How do you grip a surface that is greasy and charged at once? The site on this target, a DUF7718 domain-containing protein from Halorubraceae, spreads across helices and loops, with aromatic rings and prolines lying among acids and bases. A binder has to cover the nonpolar parts without burying a charge that has no partner.

The target sequence: MSGESKETVDDIPLDWYEGDRYFLNIAKEPNNPNSWCVSVVRVASEESESNTNVVRMDTDHGTPHMDELWLLPKNRDKPEFPGMTVDEAEARLLRNWRKYAYLYASEREEKDVEEPE

The starting design, an 83-residue minibinder: MEEELKKFYEWVKENGIKEAANLLVASWQFEFAIDPMAYQPKEKWLKVLEKAKKKAAKYVKTKKVKKAANKLYKLILKAIKEQ

Computed backbone of the complex, before any changes:
């Protein structure tokens, strides 16, 4: 039986990038400190559309890893971070979110975007 | 620092903005590889670096970018072996 669903515990506003707004979503499984998911999320332009995850770090299947969402699934190698805490994942995504946003827009959506500073 | 910025600027003048962008994104793949190494035992570091090289290859479209990316790869490899 799969464990309990992760629940959002925080949404941290980031900034605007290339005309889109971003935030960091932090979700945790109740009563399981080793089960978490931290995502960089781009807000949809229209209320009827779904937001877009541009990168995700989570603990599915036990070991923290990164889902490289700018790549097609077959090209993702899911780098692993054994022992990483949710706070470390948050800090990493806060530091690098513009690079992931750039990669998603340029690789998945073929937009001509500027590299972030 | 100042010397490194000047070298990059001259490289961009010789190779173009698009080539510089490709090199920058390729270098991000190596940066992303270094991050998980802090969470991996040393015997896995070489495999992580090789995966980063494979991912960086997707952004290496010309021989000029390939040469620069290979130089970065070799510097990281040397640092790993000196640990």
């Amino acid at each position: 039986m799969s464990g309990e669903s992760k629940e959002t515990v925080d949404d941290i506003p980031l900034d605007w990038y290339e005309g889109d707004r971003y935030f960091l979503n932090i979700a945790k499984e109740p009563n399981n400190p080793n089960s978490w998911c931290v995502s960089v999320v781009r807000v949809a332009s229209e209320e009827s559309e779904s937001n877009t995850n541009v990168v995700r770090m989570d603990t599915d299947h036990g070991t923290p890893h990164m889902d490289e969402l700018w790549l097609l699934p077959k090209n993702r190698d899911k780098p692993e971070f054994p022992g990483m805490t949710v706070d470390e994942a948050e800090a990493r995504l806060l530091r690098n979110w513009r690079k992931y946003a750039y990669l998603y827009a340029s690789e998945r959506e073929e937009k001509d975007v500027e590299e972030p500073e | 620092m100042e010397e490194e910025l000047k070298k990059f600027y001259e490289w961009v003048k010789e190779n173009g903005i698009k080539e510089a962008a490709n090199l920058l994104v390729a270098s991000w793949q190596f940066e992303f590889a270094i991050d998980p190494m802090a969470y991996q035992p040393k015997e896995k570091w070489l495999k992580v670096l090789e995966k980063a090289k494979k991912k960086a290859a997707k952004y290496v479209k010309t021989k000029k970018v390939k040469k620069a990316a290979n130089k970065l790869y070799k510097l990281i490899l040397k640092a790993i072996k000196e640990q």

All structures and outcomes here come from a model, so read them as likely but untested predictions.

The binder lays helix 2 across the site and reaches several target acids from helix 3. Each trial mutates the best design so far, called the parent.

Trial 1. Would K7L and P36A be expected to raise or lower binding to the target?

Result: Raise it, most likely, and by a lot. Binder P36, in helix 2, rests against target P79 and F81, while alanine keeps only F81. Binder K51 also loses its hold on target D77. Fewer contacts hardly explain a gain, but proline disrupts a helix's backbone hydrogen bonds, so alanine may steady helix 2. K7L, in helix 1, has no lasting target contact before or after, yet could share the credit. Both mutations enter the parent.

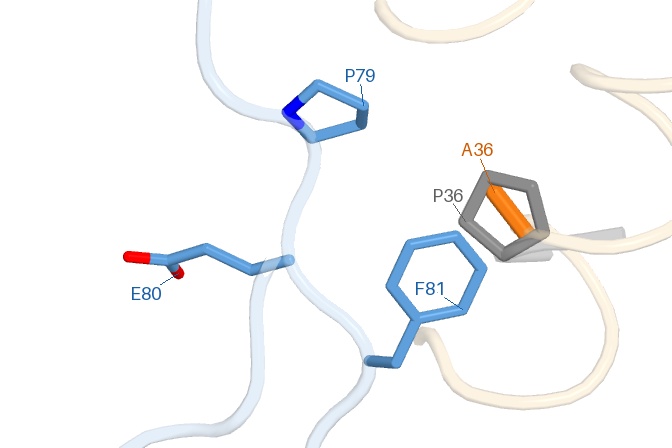
P36A near target P79, E80 and F81, with the old side chain gray, the new one orange and target residues blue. Only one of the repeated predictions is pictured each time, with dashes for its possible hydrogen bonds; the text follows the consensus of the predictions, so the two can differ.

Trial 2. Is predicted binding gained or reduced with V25W, W28T and Y59N?

Result: Reduced, sharply. The model no longer places the binder reliably. In the parent's helix 2, V25 touches target Y102 and W28 lies against K99, Y102 and L103, while Y59 in helix 3 hydrogen-bonds to target E107. Threonine probably cannot cover what the broad tryptophan ring does, though crowding at 25 or a shorter reach at 59 may contribute. The parent stays.

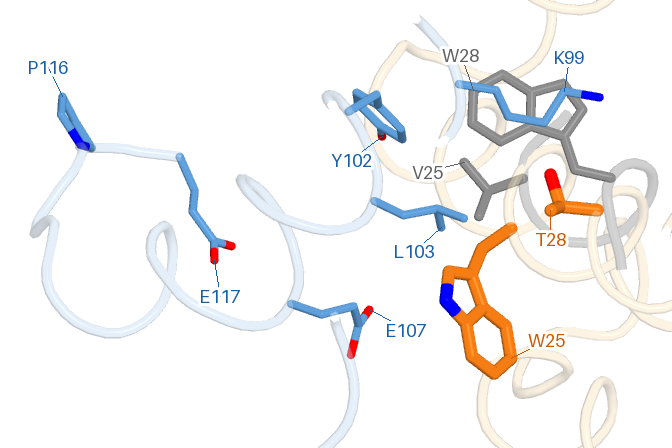
V25W and W28T near target K99, Y102 and L103.

Trial 3. Tighter or looser modelled binding after E31T, F32L and D35W?

Result: Much looser, with no dependable docking. All three sit in helix 2, where E31 and D35 form salt bridges with target K99 and R92, and F32 nestles against K99, Y100 and L103. Removing both acids plausibly leaves those bases unpartnered just as the nonpolar contact shrinks. Nothing carries forward.

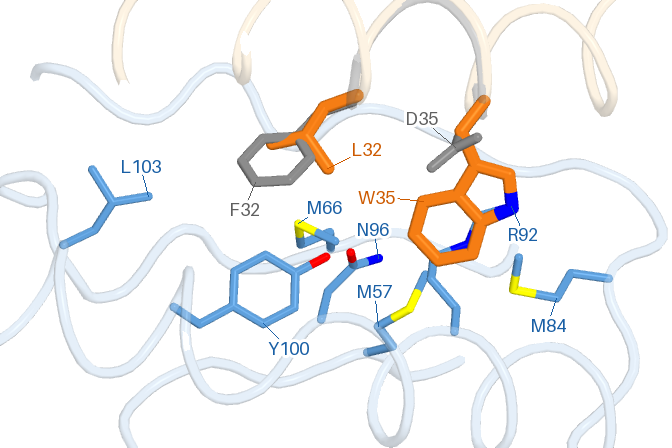
F32L and D35W, laid onto the parent's pose, near target R92, Y100 and L103.

Trial 4. Should we expect K18P, D35K and Y39E to raise or lower binding?

Result: Lower it greatly, most likely. The modelled complex becomes uncertain. D35K puts a positive charge opposite target R92. Binder Y39, late in helix 2, covers target F81, P82, M84 and E88 and hydrogen-bonds to E88, so glutamate there would set acid against acid. Either repulsion could do the damage, and the proline, at a loop position off the interface, cannot be cleared either. The parent is unchanged.

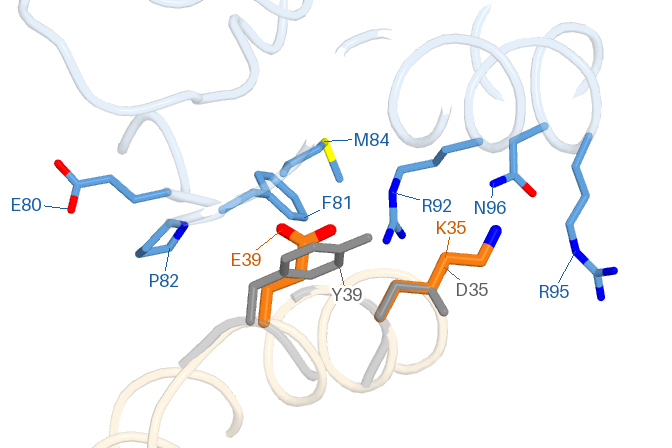
Y39E and D35K, laid onto the parent's pose, near target F81, M84 and R92.

Trial 5. Do E3K and E19I bring a predicted gain or reduction?

Result: Neither; it's about the same. Position 3 in helix 1 and position 19 in a loop have no stable target contact in either version. Elsewhere, binder L24 picks up target E115 while binder K58 lets go of target E107, perhaps an even trade. The pair is not adopted.

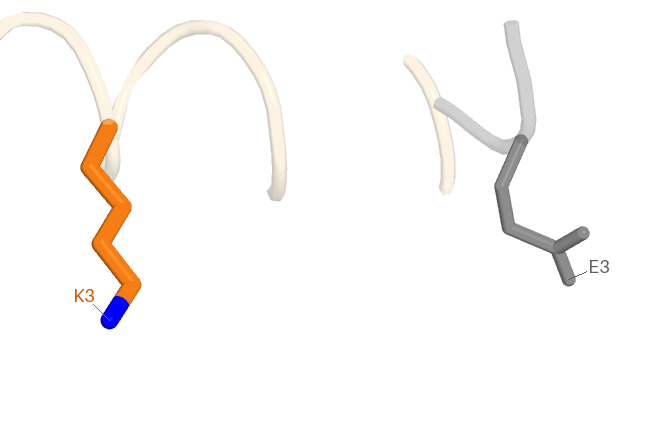
E3K, with the old binder laid onto the new pose and no target residue close enough to draw.

Trial 6. Is the model's verdict tighter or looser after F32H, Q40R and K51H?

Result: Far looser. No trustworthy arrangement emerges. Histidine keeps a ring at 32 but brings polar nitrogens to the greasy surface of target Y100 and L103, probably a poor match. Binder Q40, in the loop after helix 2, hydrogen-bonds to the backbone of target E80, a bond arginine may be too long to keep. K51, in helix 3, only grazes target D77. We keep the parent.

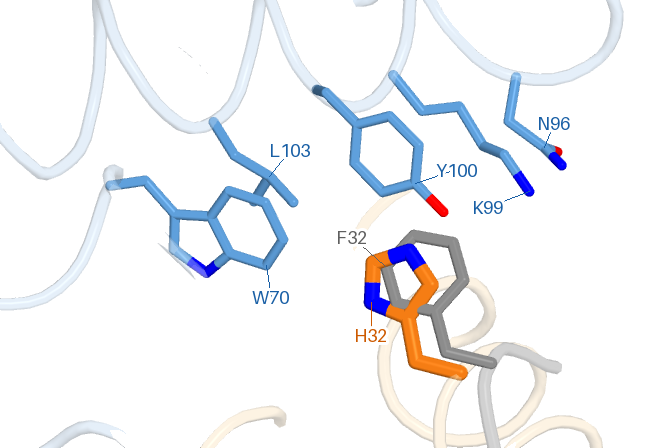
F32H near target W70, K99, Y100 and L103.

Trial 7. Are V25R, Y39G and V48I likely to raise or lower binding?

Result: Lower it, most likely, and steeply. The model cannot settle on a complex. Glycine removes the ring that covers target F81, P82 and M84, and tends to loosen helices too. Arginine replaces a compact nonpolar neighbor of target Y102 with a long, charged one. Both look more suspect than the mild V48I, away from the target in helix 3. None is retained.

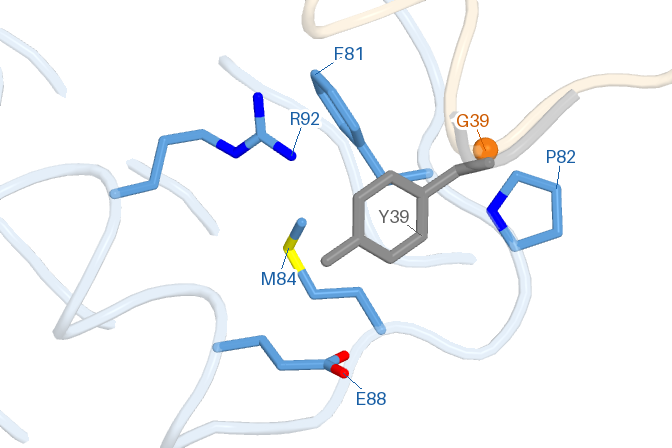
Y39G near target F81, P82, M84 and E88.

Trial 8. Is computed binding gained or reduced with Q40E and K55L?

Result: Reduced, heavily, and the binder's placement becomes doubtful. K55, in helix 3, forms salt bridges with target E68 and D77, which leucine cannot do. Glutamate at 40 lacks the amide hydrogens that glutamine can offer the backbone of target E80. Both mutations also make the binder more negative beside acidic loops, a plausible cause. The parent stands.

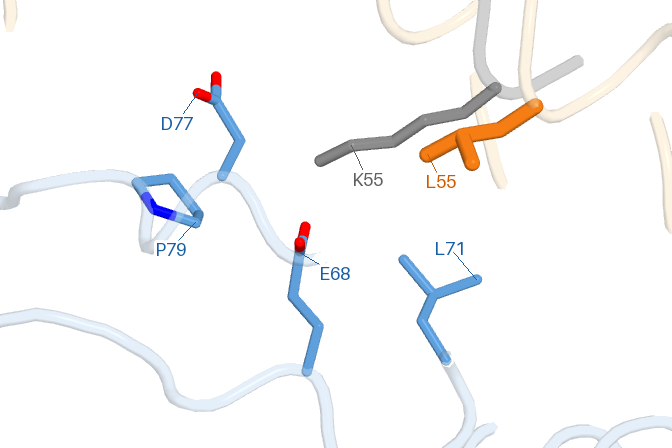
K55L near target E68, L71, D77 and P79.

Trial 9. Tighter or looser predicted binding after E4Q, E19I and W45Q?

Result: Tighter. These positions, in helix 1, a loop and helix 3 respectively, make no regular target contact before or after, although binder K51 regains target D77. The contacts explain little, and the benefit may come through the binder's fold or its reduced negative charge. E19I brought no gain alongside E3K, so it is not an obvious driver. All three join the parent.

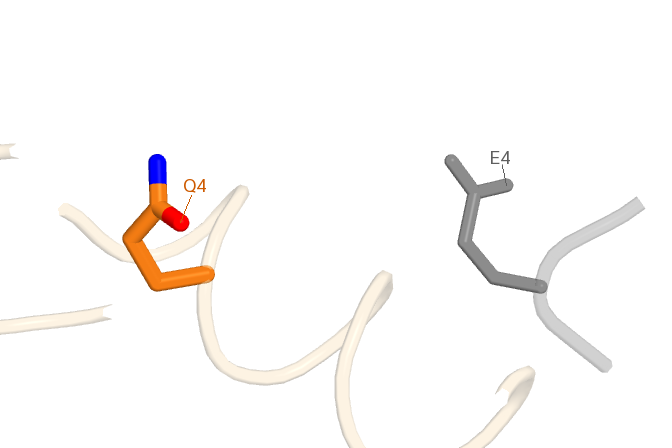
E4Q, with the old binder laid onto the new pose and no target residue near enough to show.

Trial 10. Would E31W, A36V and Y59E be expected to raise or lower binding?

Result: Lower it substantially, most likely. The model finds no convincing fit. Tryptophan removes the acid paired with target K99, and glutamate at 59 faces target E107 with a like charge where tyrosine offers a hydrogen bond. Valine, beside target F81, also suits a helix less well than alanine. Any of these could be responsible, and all are dropped.

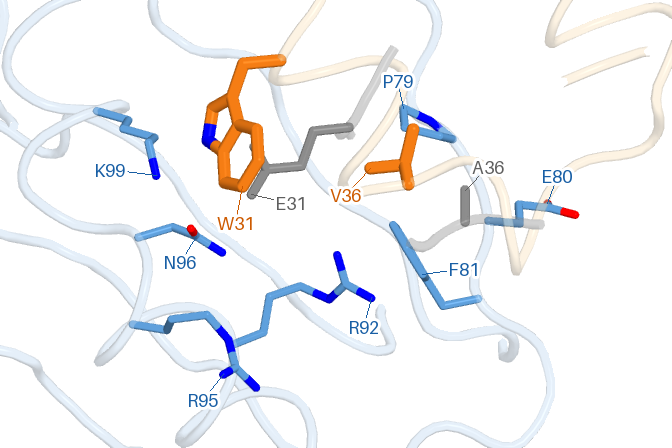
A36V and E31W near target P79, F81, R95 and K99.

Trial 11. Does the model see binding gained or reduced with W28A, F32L and Y59K?

Result: Reduced, by a wide margin, with the docking left unresolved. In this parent, W28 also reaches target P116 and F32 reaches target W70. The two rings sit one helical turn apart and share target K99 and L103, so shrinking both probably hollows out the interface. Lysine at 59 could in principle pair with target E107, but it does not rescue the set. The parent remains.

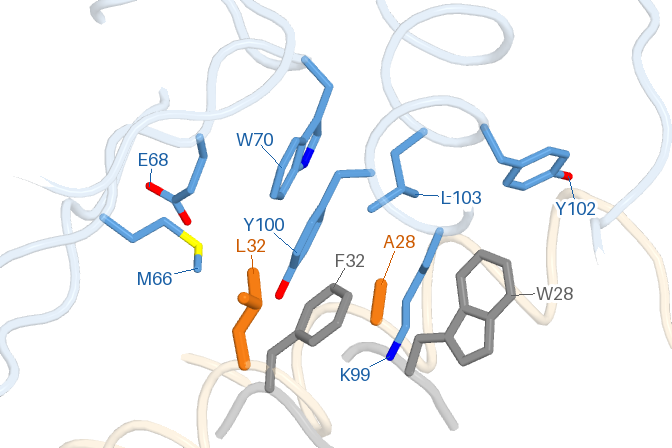
F32L and W28A near target W70, K99, Y100, Y102 and L103.

Trial 12. Should binding be tighter or looser after L24V, Y39F and Q40R?

Result: Looser, the model predicts, though the complex holds together. Phenylalanine keeps the neighbors of Y39 and adds target R92, but without a hydroxyl it loses the hydrogen bond to E88. Arginine at 40 leans on target P82 and gives up the E80 backbone bond. In helix 2, the shorter valine at 24 only brushes target E115. The ring seems enough to keep the seating, while the lost hydrogen bonds may explain the decline. These mutations are set aside.

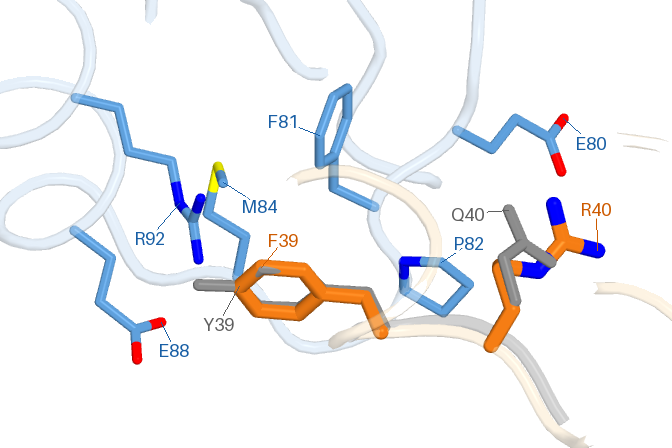
Y39F and Q40R near target E80, F81, P82, E88 and R92.

Trial 13. Would W28K and Y39M be predicted to raise or lower binding?

Result: Lower it considerably, most likely. The binder has no well-defined position. Lysine at 28 brings a positive charge toward target K99 and takes away the flat face against Y102 and L103. Methionine at 39 is nonpolar, but offers neither a ring for target F81 nor a hydroxyl for E88. Losing aromatics at both places is a plausible cause. The parent carries on.

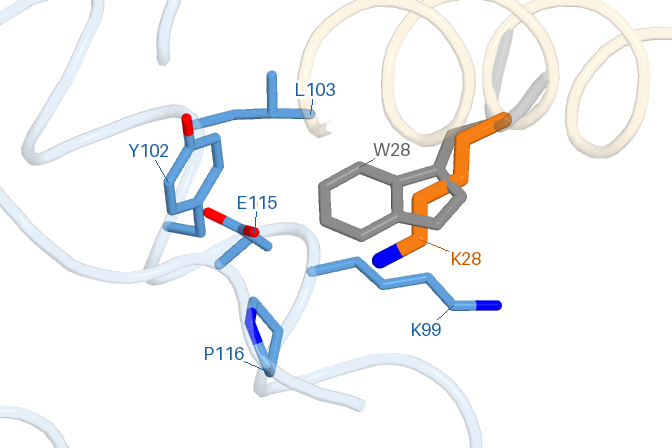
W28K, laid onto the parent's pose, near target K99, Y102, L103 and P116.

Trial 14. Is modelled binding gained or reduced with L24H, E31A and K55V?

Result: Reduced, markedly, and the predicted complex is unreliable. Alanine at 31 cannot pair with target K99, nor valine at 55 with target E68 and D77. Histidine also alters the contact at target E115. Stripping salt bridges from both helices probably matters, although their separate costs are unknown. The set is discarded.

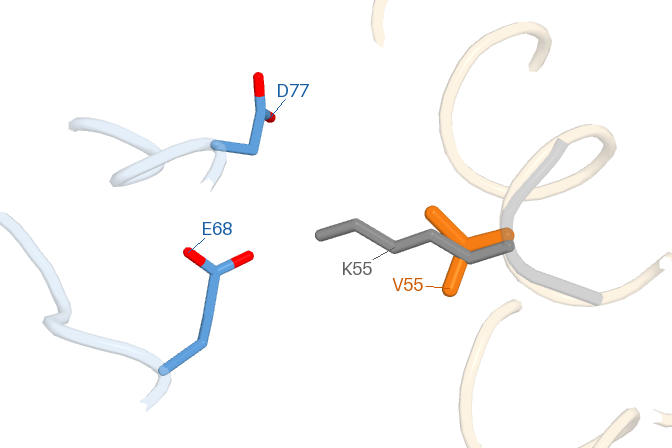
K55V near target E68 and D77.

Trial 15. Tighter or looser computed binding after A21F and F32P?

Result: Much looser. The model offers no credible binding mode. Proline removes the ring lying among target W70, K99, Y100 and L103, and probably distorts the middle of helix 2. A21, at the start of that helix, only skims target E115, and a bulky ring there has little obvious to gain. The parent is kept.

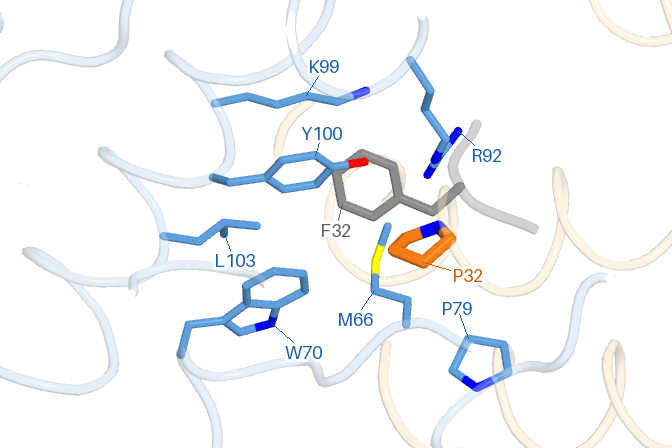
F32P near target W70, K99, Y100 and L103.

Trial 16. Should E3K, A20S and Q40N be expected to raise or lower binding?

Result: Raise it, most likely. Asparagine keeps the hydrogen bond to the backbone of target E80 and adds contact with P82, suggesting that a shorter amide fits this loop well. E3K in helix 1 and A20S in the loop before helix 2 stay clear of the target. They may help indirectly, so Q40N cannot claim sole credit. All three pass into the parent.

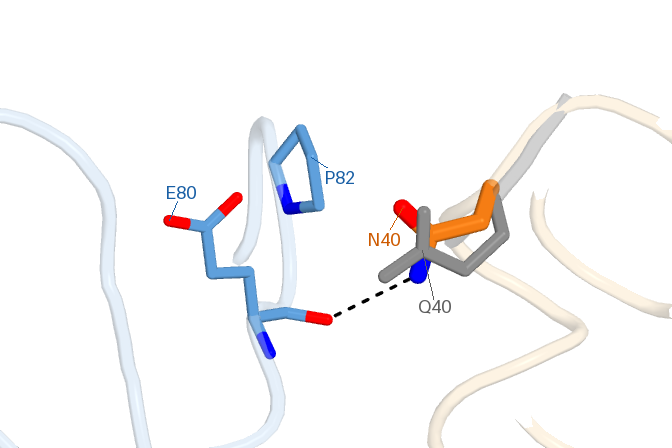
Q40N near target E80 and P82.

Trial 17. Is predicted binding gained or reduced with F32I, K58Q and Y59I?

Result: Reduced, though the binder stays docked. Isoleucine at 32 keeps target W70 and Y100 and adds M66, but loses K99 and L103, with binder V25 now touching L103. In helix 3, K58 gives up its salt bridge to target E107, and its replacement only grazes target N75. Isoleucine at 59 loses the E107 hydrogen bond and finds no new partner. A ring at 32 is thus not essential for modelled docking, but the altered fit and the abandoned acid probably cost something. The parent is unchanged.

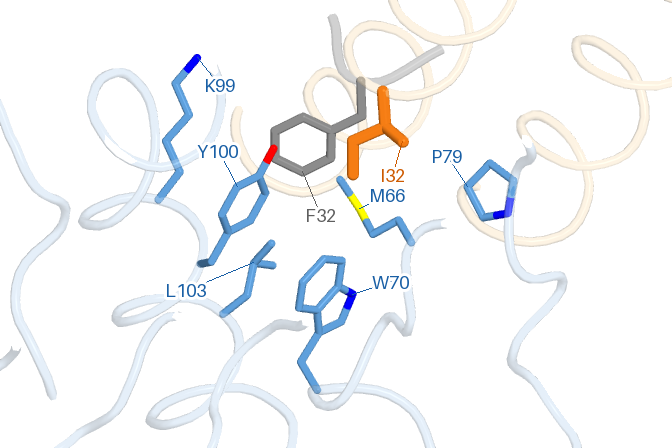
F32I near target M66, W70, K99, Y100 and L103.

The best design overall is the parent from trial 16, carrying E3K, E4Q, K7L, E19I, A20S, P36A, Q40N and W45Q. It is predicted to bind far better than the start, and the model is confident in its interface.

Its sequence: MEKQLKLFYEWVKENGIKISANLLVASWQFEFAIDAMAYNPKEKQLKVLEKAKKKAAKYVKTKKVKKAANKLYKLILKAIKEQ

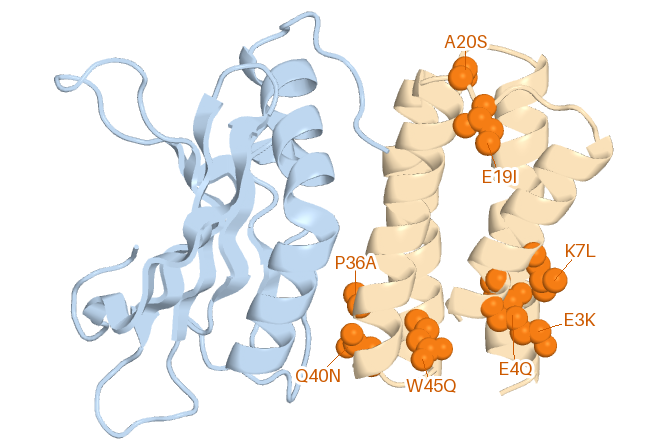
The whole final complex, with the target pale blue, the binder pale orange and side chains that differ from the start as orange spheres.

So what does this target want? Since mutations always come in groups, each preference is an inference. The predictions favor an unbroken helix 2 carrying three aromatics: W28 against target Y102 and L103, F32 against W70, Y100 and L103, and Y39 over F81, P82 and M84, with its hydroxyl on E88. Around them, they favor modest nonpolar side chains at binder positions 21, 24 and 25, alanine at 36, and a short neutral amide at 40 for the backbone of target E80.

They also favor matched charges: binder acids at 31 and 35 for target K99 and R92, lysine at 55 for E68 and D77, and lysine at 58 with tyrosine at 59 for E107. They argue against shrinking the aromatics, putting proline or glycine in helix 2, removing salt bridges or setting like charges face to face. Of the mutations kept, only those at 36 and 40 touch the target, so the binder's remaining positions deserve attention too.